Designing a minibinder against an Entomoplasmatales phosphotransferase

The target was phosphoenolpyruvate--glycerone phosphotransferase from Entomoplasmatales. Its site was a largely helical surface, with hydrophobic side chains bordered by charged residues and loops.

Target sequence: MVAVLVVSHSYPLAKAVVDFVSEMKINNFPFQFIGGIEDGQRYGTDPMLIQNKLTELLVDNDVLVLCDLGSSIMNTQVAINFLPPALQERVAIADSPFFEGTLVAVTSNHLTIDLATLKQEVENMSRIAKI

Starting 72-residue minibinder: SSHREQLEHALRVLPQMKKENTEELAEVIEEYQDADGEDAEELKERIAGLITAIRMAITGYPIVSAMYKRLQ

The two are predicted to dock like this:
């Protein structure tokens, strides 16, 4: 199973999404978030905080990251670039709407799915599902 | 749990979350009308959270439904 990391400029936004989606989580995989900086007291993202969290999650799992905004994406990419090359390929950023992508990631994550397949499912279903 | 089981669970939970949060929202709005000071601010934040949860349930259901139908 793949670890799911939510990265947002806003602590309340990340927490609301993670708390809501957690009600539908059955499988036991890491589902965590980074919201804001300075323990959530300020808006923003910090690539060092993201790198530290990625390093922790990569001990046991590949990691799929969901981002709220483009600068969260950029800082996550910076964090990935700081990782050893072998670990860089075990992290991916989904190109998806923030809530919808997180919902698909958590409800599609199962024992045998790999990172690339989960990322593809998130990107396909988070934008195409209209019914 | 299997992918089917995960989707079936989500399809049960999303309508329940919508219903329960809608009912609680009505109760909290009534309570807010008589509140003041710090109590009113806490209820206002709770109202905003309930509205957000209701909207997420409405948005999420068709996504999960579409994924479930693909497995059939």

In the starting model, binder helix 1 ran past target F20, E23, M24, I26 and T107. Helix 2 also met target F20 and continued over F99, L103 and V104 to E121 and M125. Every structure and outcome here reflects a computed view of the interface, not a laboratory measurement. Each candidate was made by mutating the working design, the best binder so far, and was compared with it.

1. L7A+M67L greatly reduced predicted binding. In helix 1, L7 had rested on target T107, which alanine hardly reached, while in helix 2, L67 kept methionine's contacts with target V104 and M125. Lost packing at position 7 was the visible change, though either mutation could have contributed. The starting sequence remained the working design.

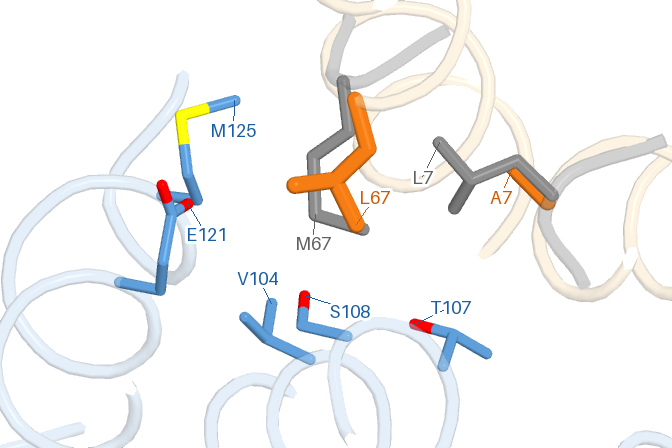
L7A and M67L near target V104, T107 and M125, with old side chains gray, new ones orange and target residues blue. Dashes in these pictures mark polar contacts in a single prediction; the description keeps to bonds found in a majority of the models.

2. L14M+M17L improved predicted binding and became the working design. Both helix 1 positions kept their partners, target F20 and M24 for residue 14 and target F20 and E23 for residue 17, while binder A53 eased away from F20. Exchanging flexible methionine and branched leucine may have refined the fit, but the contacts did not explain the gain.

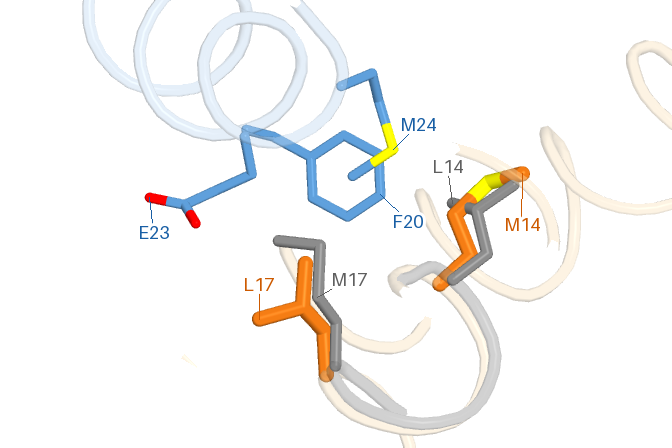
L14M and M17L beside target F20, E23 and M24.

3. E5V+P62Y underperformed in silico and was dropped. Valine, like glutamate before it, only grazed target I26, and tyrosine in helix 2 lost proline's faint touch on target A129. The cost may have been indirect: binder S1 lost its hold on target I26 and N27, and binder Q6 its hydrogen bond to the target N109 backbone.

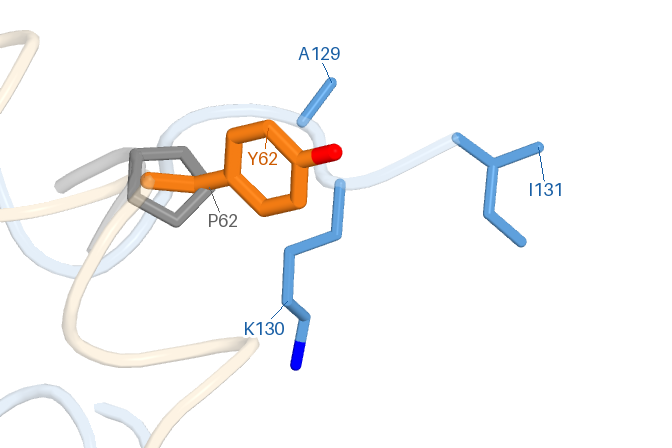
P62Y with target A129, K130 and I131.

4. H3Y+Q6N+P62E was expected to be a stronger binder, and all three mutations were kept. Y3 stayed against target S108 and added a hydrogen bond to E121, a natural partner for a tyrosine hydroxyl. The shorter N6 gave up target N27 but hydrogen-bonded to the backbone of T107 as well as N109. E62 settled against the oppositely charged target K130, while binder L7 loosened from T107. Any of the three could have driven the gain.

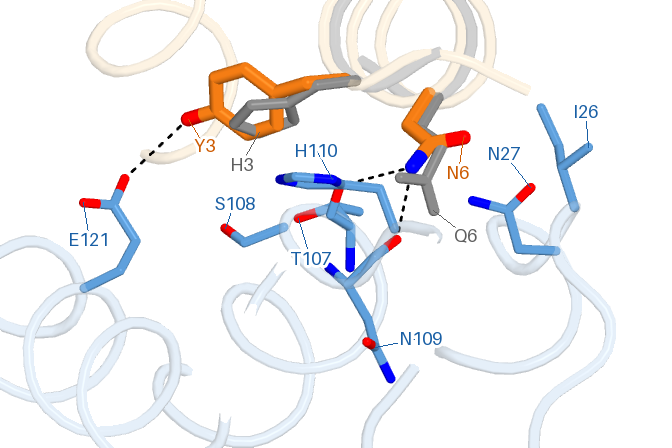
H3Y and Q6N among target N27, T107, S108, N109 and E121.

5. Q16R+A53W outperformed the working design in silico and replaced it. In helix 2, A53 had scarcely reached target F20, whereas tryptophan's broad ring covered D19, F20 and E23. Binder Q16 had lacked a stable partner, and arginine only brushed target E23. Tryptophan therefore seemed the likelier contributor, although it was not tested alone.

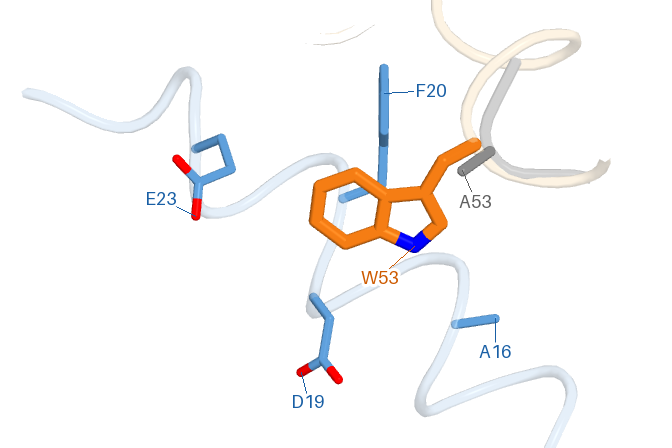
A53W alongside target A16, D19, F20 and E23.

6. With M14E+K69E, predicted binding was reduced, and neither mutation was kept. E14 held on to target M24 but lost F20, while binder position 69 stayed off the interface. Binder E62 also left target K130. Placing a carboxylate among hydrophobic side chains was the probable penalty.

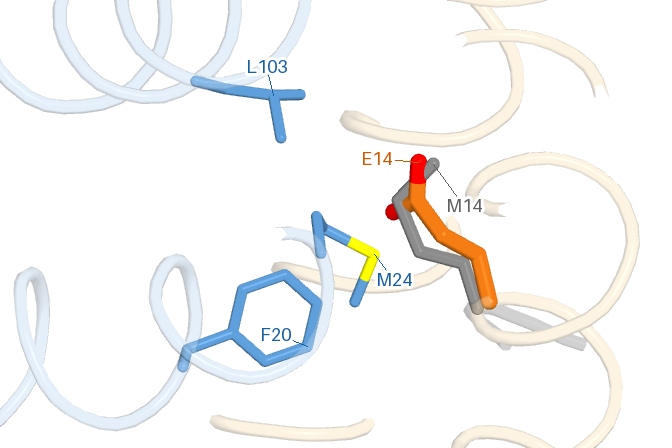
M14E near target F20, M24 and L103.

7. S1A+Y3H+W53A gave a weaker predicted binder and was set aside. At the N-terminus, A1 preserved serine's contacts, including a backbone hydrogen bond to target N27. H3 hydrogen-bonded to target S108 instead of E121, and A53 surrendered nearly all of tryptophan's packing. Binder N6 also changed partners. The result fitted a benefit from Y3, W53 or both.

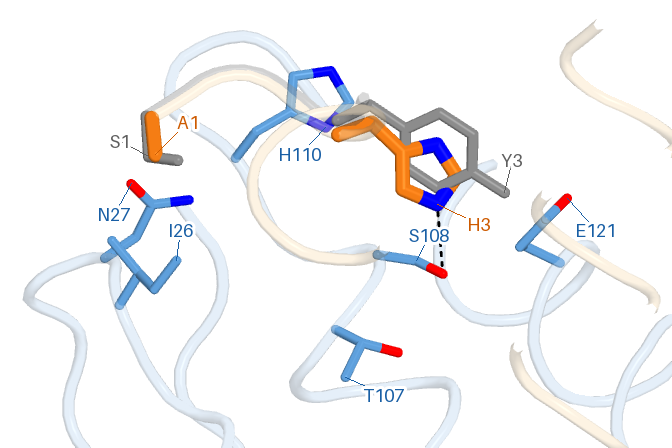
S1A and Y3H with target I26, N27, S108 and E121.

8. K19I+M56S+E62L underperformed in silico and was not retained. From helix 2, M56 had spanned target A16, V17, F20 and F99, but small, polar serine reached only F99. L62 lost target K130, and binder position 19 had no lasting contact either way. Binder M14 and W53 also shifted their packing, suggesting that M56 helped organize its neighbors.

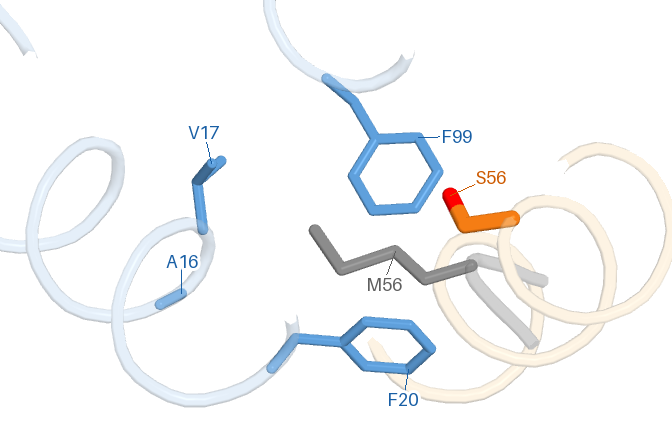
M56S beside target A16, V17, F20 and F99.

9. Predicted binding fell sharply with A57I+G60A, and both helix 2 mutations were discarded. I57 still lay on target F20, and A60 pressed against target F20, F99 and L103, where glycine had made little contact. However, binder M56 lost target F20, and W53 lost target D19 and E23. The added bulk probably crowded an already close fit.

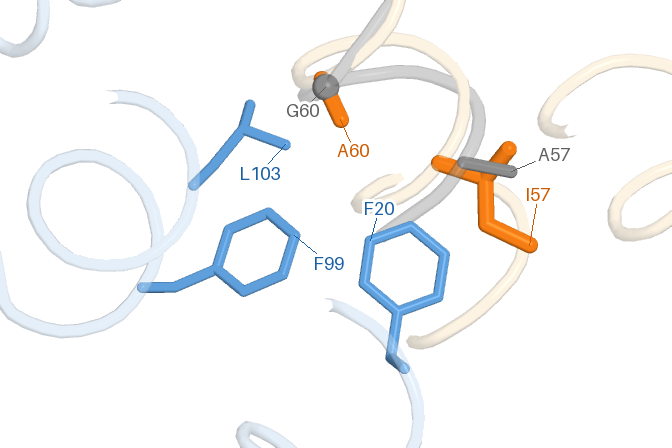
A57I and G60A facing target F20, F99 and L103.

10. H9Y+W53G+M56L was expected to be a much weaker binder and went no further. Y9 kept target M24 and I26 but lacked histidine's hydrogen bond to the E23 backbone. G53 lost almost all of tryptophan's contacts, and L56 no longer reached target A16 or V17. Glycine may also have destabilized helix 2, but these effects could not be separated.

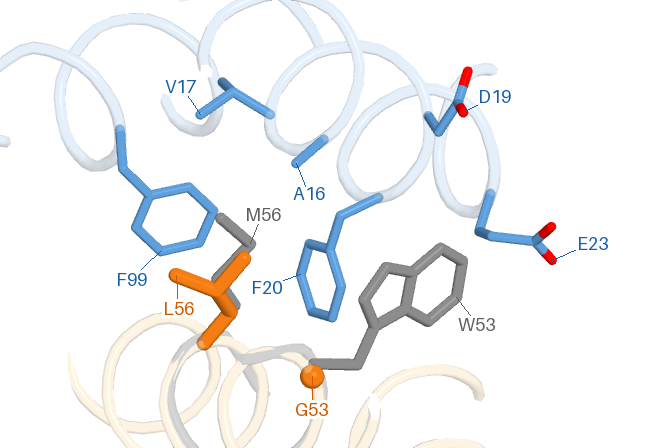
W53G and M56L with target A16, V17, D19, F20, E23 and F99.

11. L17A+M56L underperformed badly in silico, leaving the working design in place. Alanine withdrew from target F20 and E23, and L56 again missed target A16 and V17. Thinning the packing from both helices at once probably outweighed a new contact between binder A66 and target I128.

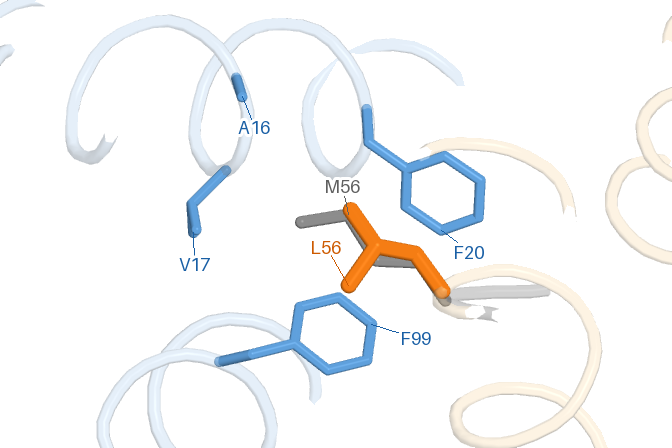
M56L near target A16, V17, F20 and F99.

12. M14L+M56L reduced predicted binding and was dropped. L14 retained target F20 and M24, but L56 held only target F99, and binder W53 and A57 lost some of their former contacts. Both mutations preserved hydrophobicity, so methionine's reach and flexibility seemed to matter, most visibly at position 56.

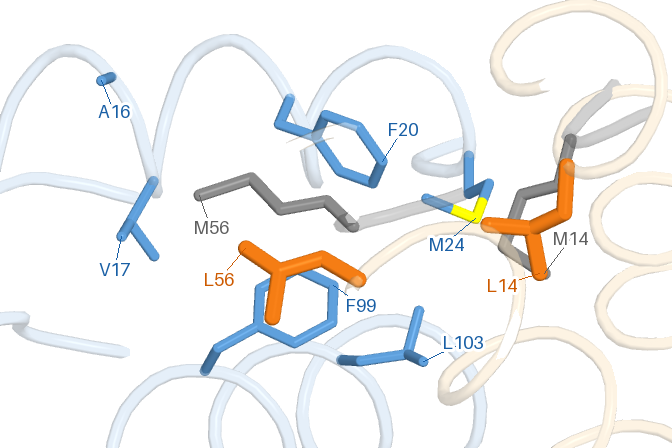
M14L and M56L among target A16, V17, F20, M24 and F99.

13. For M14N+K69Q, predicted binding was greatly reduced, and the candidate was rejected. The binder could not be placed reliably, so its new contacts were unknown. Since M14 had lain against target F20 and M24 while K69 had no steady partner, a polar amide at position 14 was the more plausible cause.

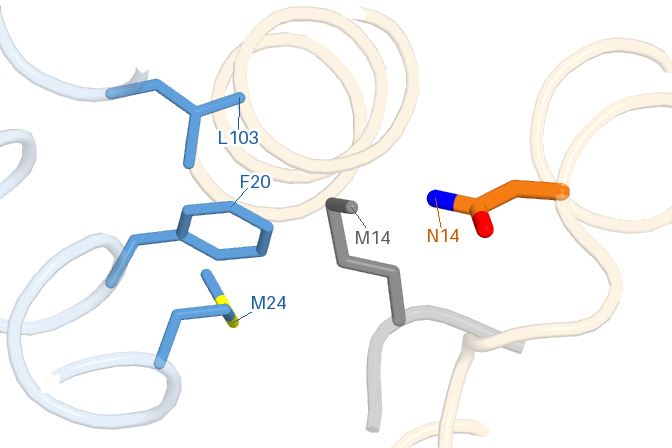
M14N, laid onto the earlier design's pose, near target F20, M24 and L103.

14. Y3E+L7Y+A57Q fell far short of the working design in silico. E3 traded tyrosine's contacts for packing on target H110 and brought a negative charge close to target E121, probably replacing a hydrogen bond with repulsion. Y7 gained contacts with target T107 and S108. Q57 stayed on target F20, but binder L17 lost that ring, perhaps through crowding. None was kept.

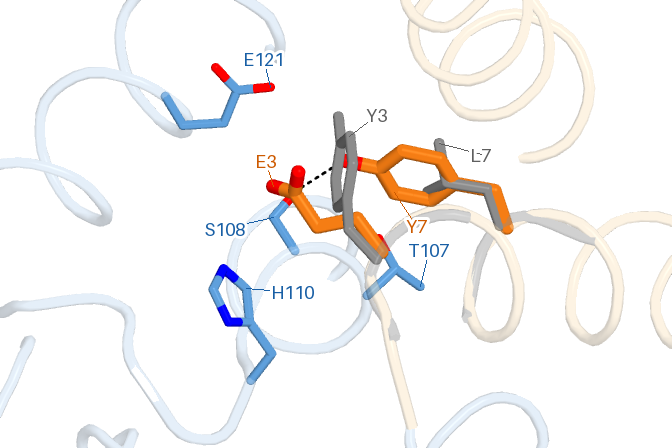
Y3E and L7Y beside target T107, S108, H110 and E121.

15. M56T+R70I was expected to bind far more weakly and was discarded. No trustworthy arrangement of the complex emerged. In the working design, M56 had reached across the target patch around V17 and F99, while R70, late in helix 2, had formed a salt bridge with target E121 and leaned on M125. Short threonine and uncharged isoleucine presumably could not fill those roles.

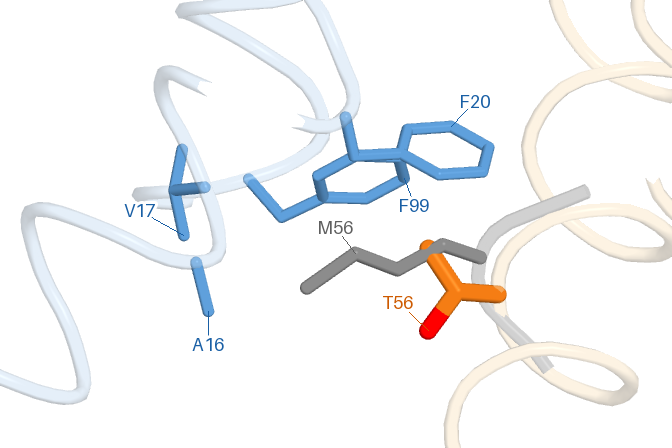
M56T with target A16, V17, F20 and F99.

16. L17V+V64L lowered predicted binding, so the working design stood. The shorter valine at binder position 17 kept target F20 but lost E23, and binder H9 lost its bond to that residue's backbone. L64 added target T107 to its contact with L103, but the extra packing in helix 2 brought no net benefit.

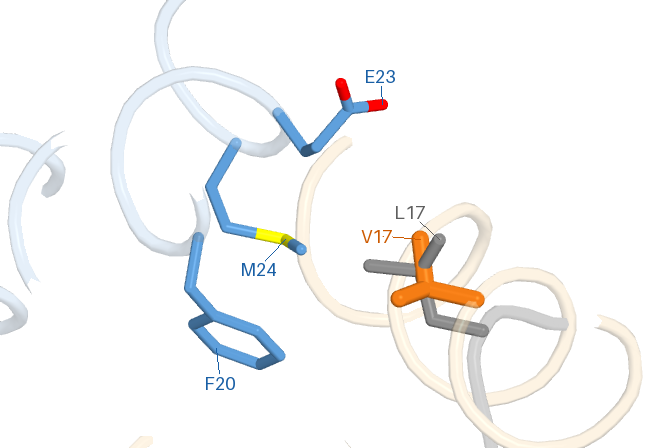
L17V next to target F20, E23 and M24.

17. N6H+A10G underperformed by a wide margin in silico and was set aside. H6 hydrogen-bonded to the target backbone at M24, I26 and T107, giving up N109. G10 lost most of alanine's contact with target M24, and binder V13 slipped off target E23. Lost packing and glycine's poor helix propensity may have outweighed the new bonds.

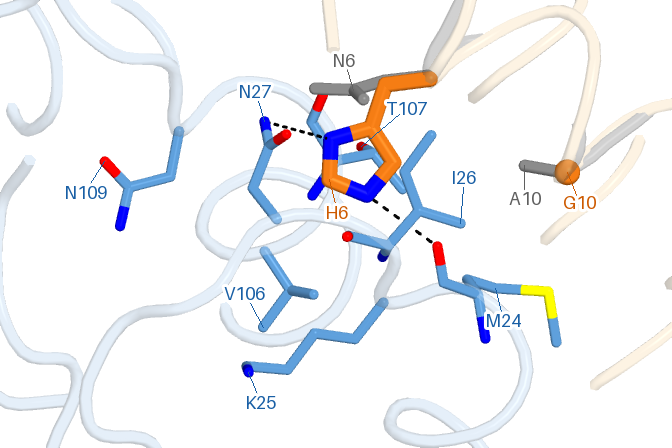
N6H and A10G among target M24, I26, T107 and N109.

18. A10I+M14L+W53Y was predicted to be a much weaker binder and was not adopted. I10 reached beyond target M24 to I26 and T107, L14 kept methionine's partners, and Y53 held target F20 but exchanged D19 and E23 for A16. Binder S1 lost target I26 and N27, and Y3 lost target S108, hinting that bulky isoleucine displaced the start of helix 1.

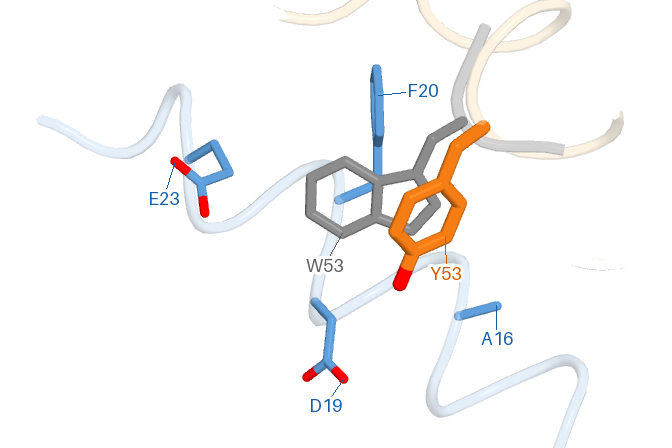
W53Y beside target A16, D19, F20 and E23.

The best design overall was candidate 5, which carried H3Y+Q6N+L14M+Q16R+M17L+A53W+P62E. It far outperformed the starting design in silico, and its interface was modelled with confidence.

Final sequence: SSYRENLEHALRVMPRLKKENTEELAEVIEEYQDADGEDAEELKERIAGLITWIRMAITGYEIVSAMYKRLQ

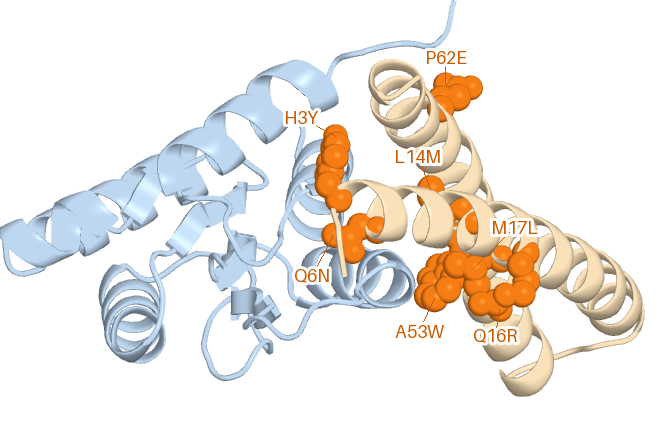
The whole final complex, with the target pale blue, the binder pale orange and side chains that differ from the start as orange spheres.

For this target, the predictions favored hydrophobic packing from both helices around target F20: methionine at binder position 14, leucine at 17, a broad tryptophan at 53, and a methionine at 56 long enough to reach target A16, V17 and F99. Binder V64 and M67 extended that surface over target L103, V104 and M125. Around it, the favored design used Y3 and R70 to engage target E121, N6 and H9 to hydrogen-bond to the target backbone, and E62 to meet target K130. Because mutations always came in groups, these individual preferences remain inferences. The predictions argued against polar residues at binder position 14, shorter side chains at 17, 53 or 56, and a negative charge at 3. They also favored leaving A10, A57 and G60 as they were, since candidates with more bulk there lost contacts elsewhere.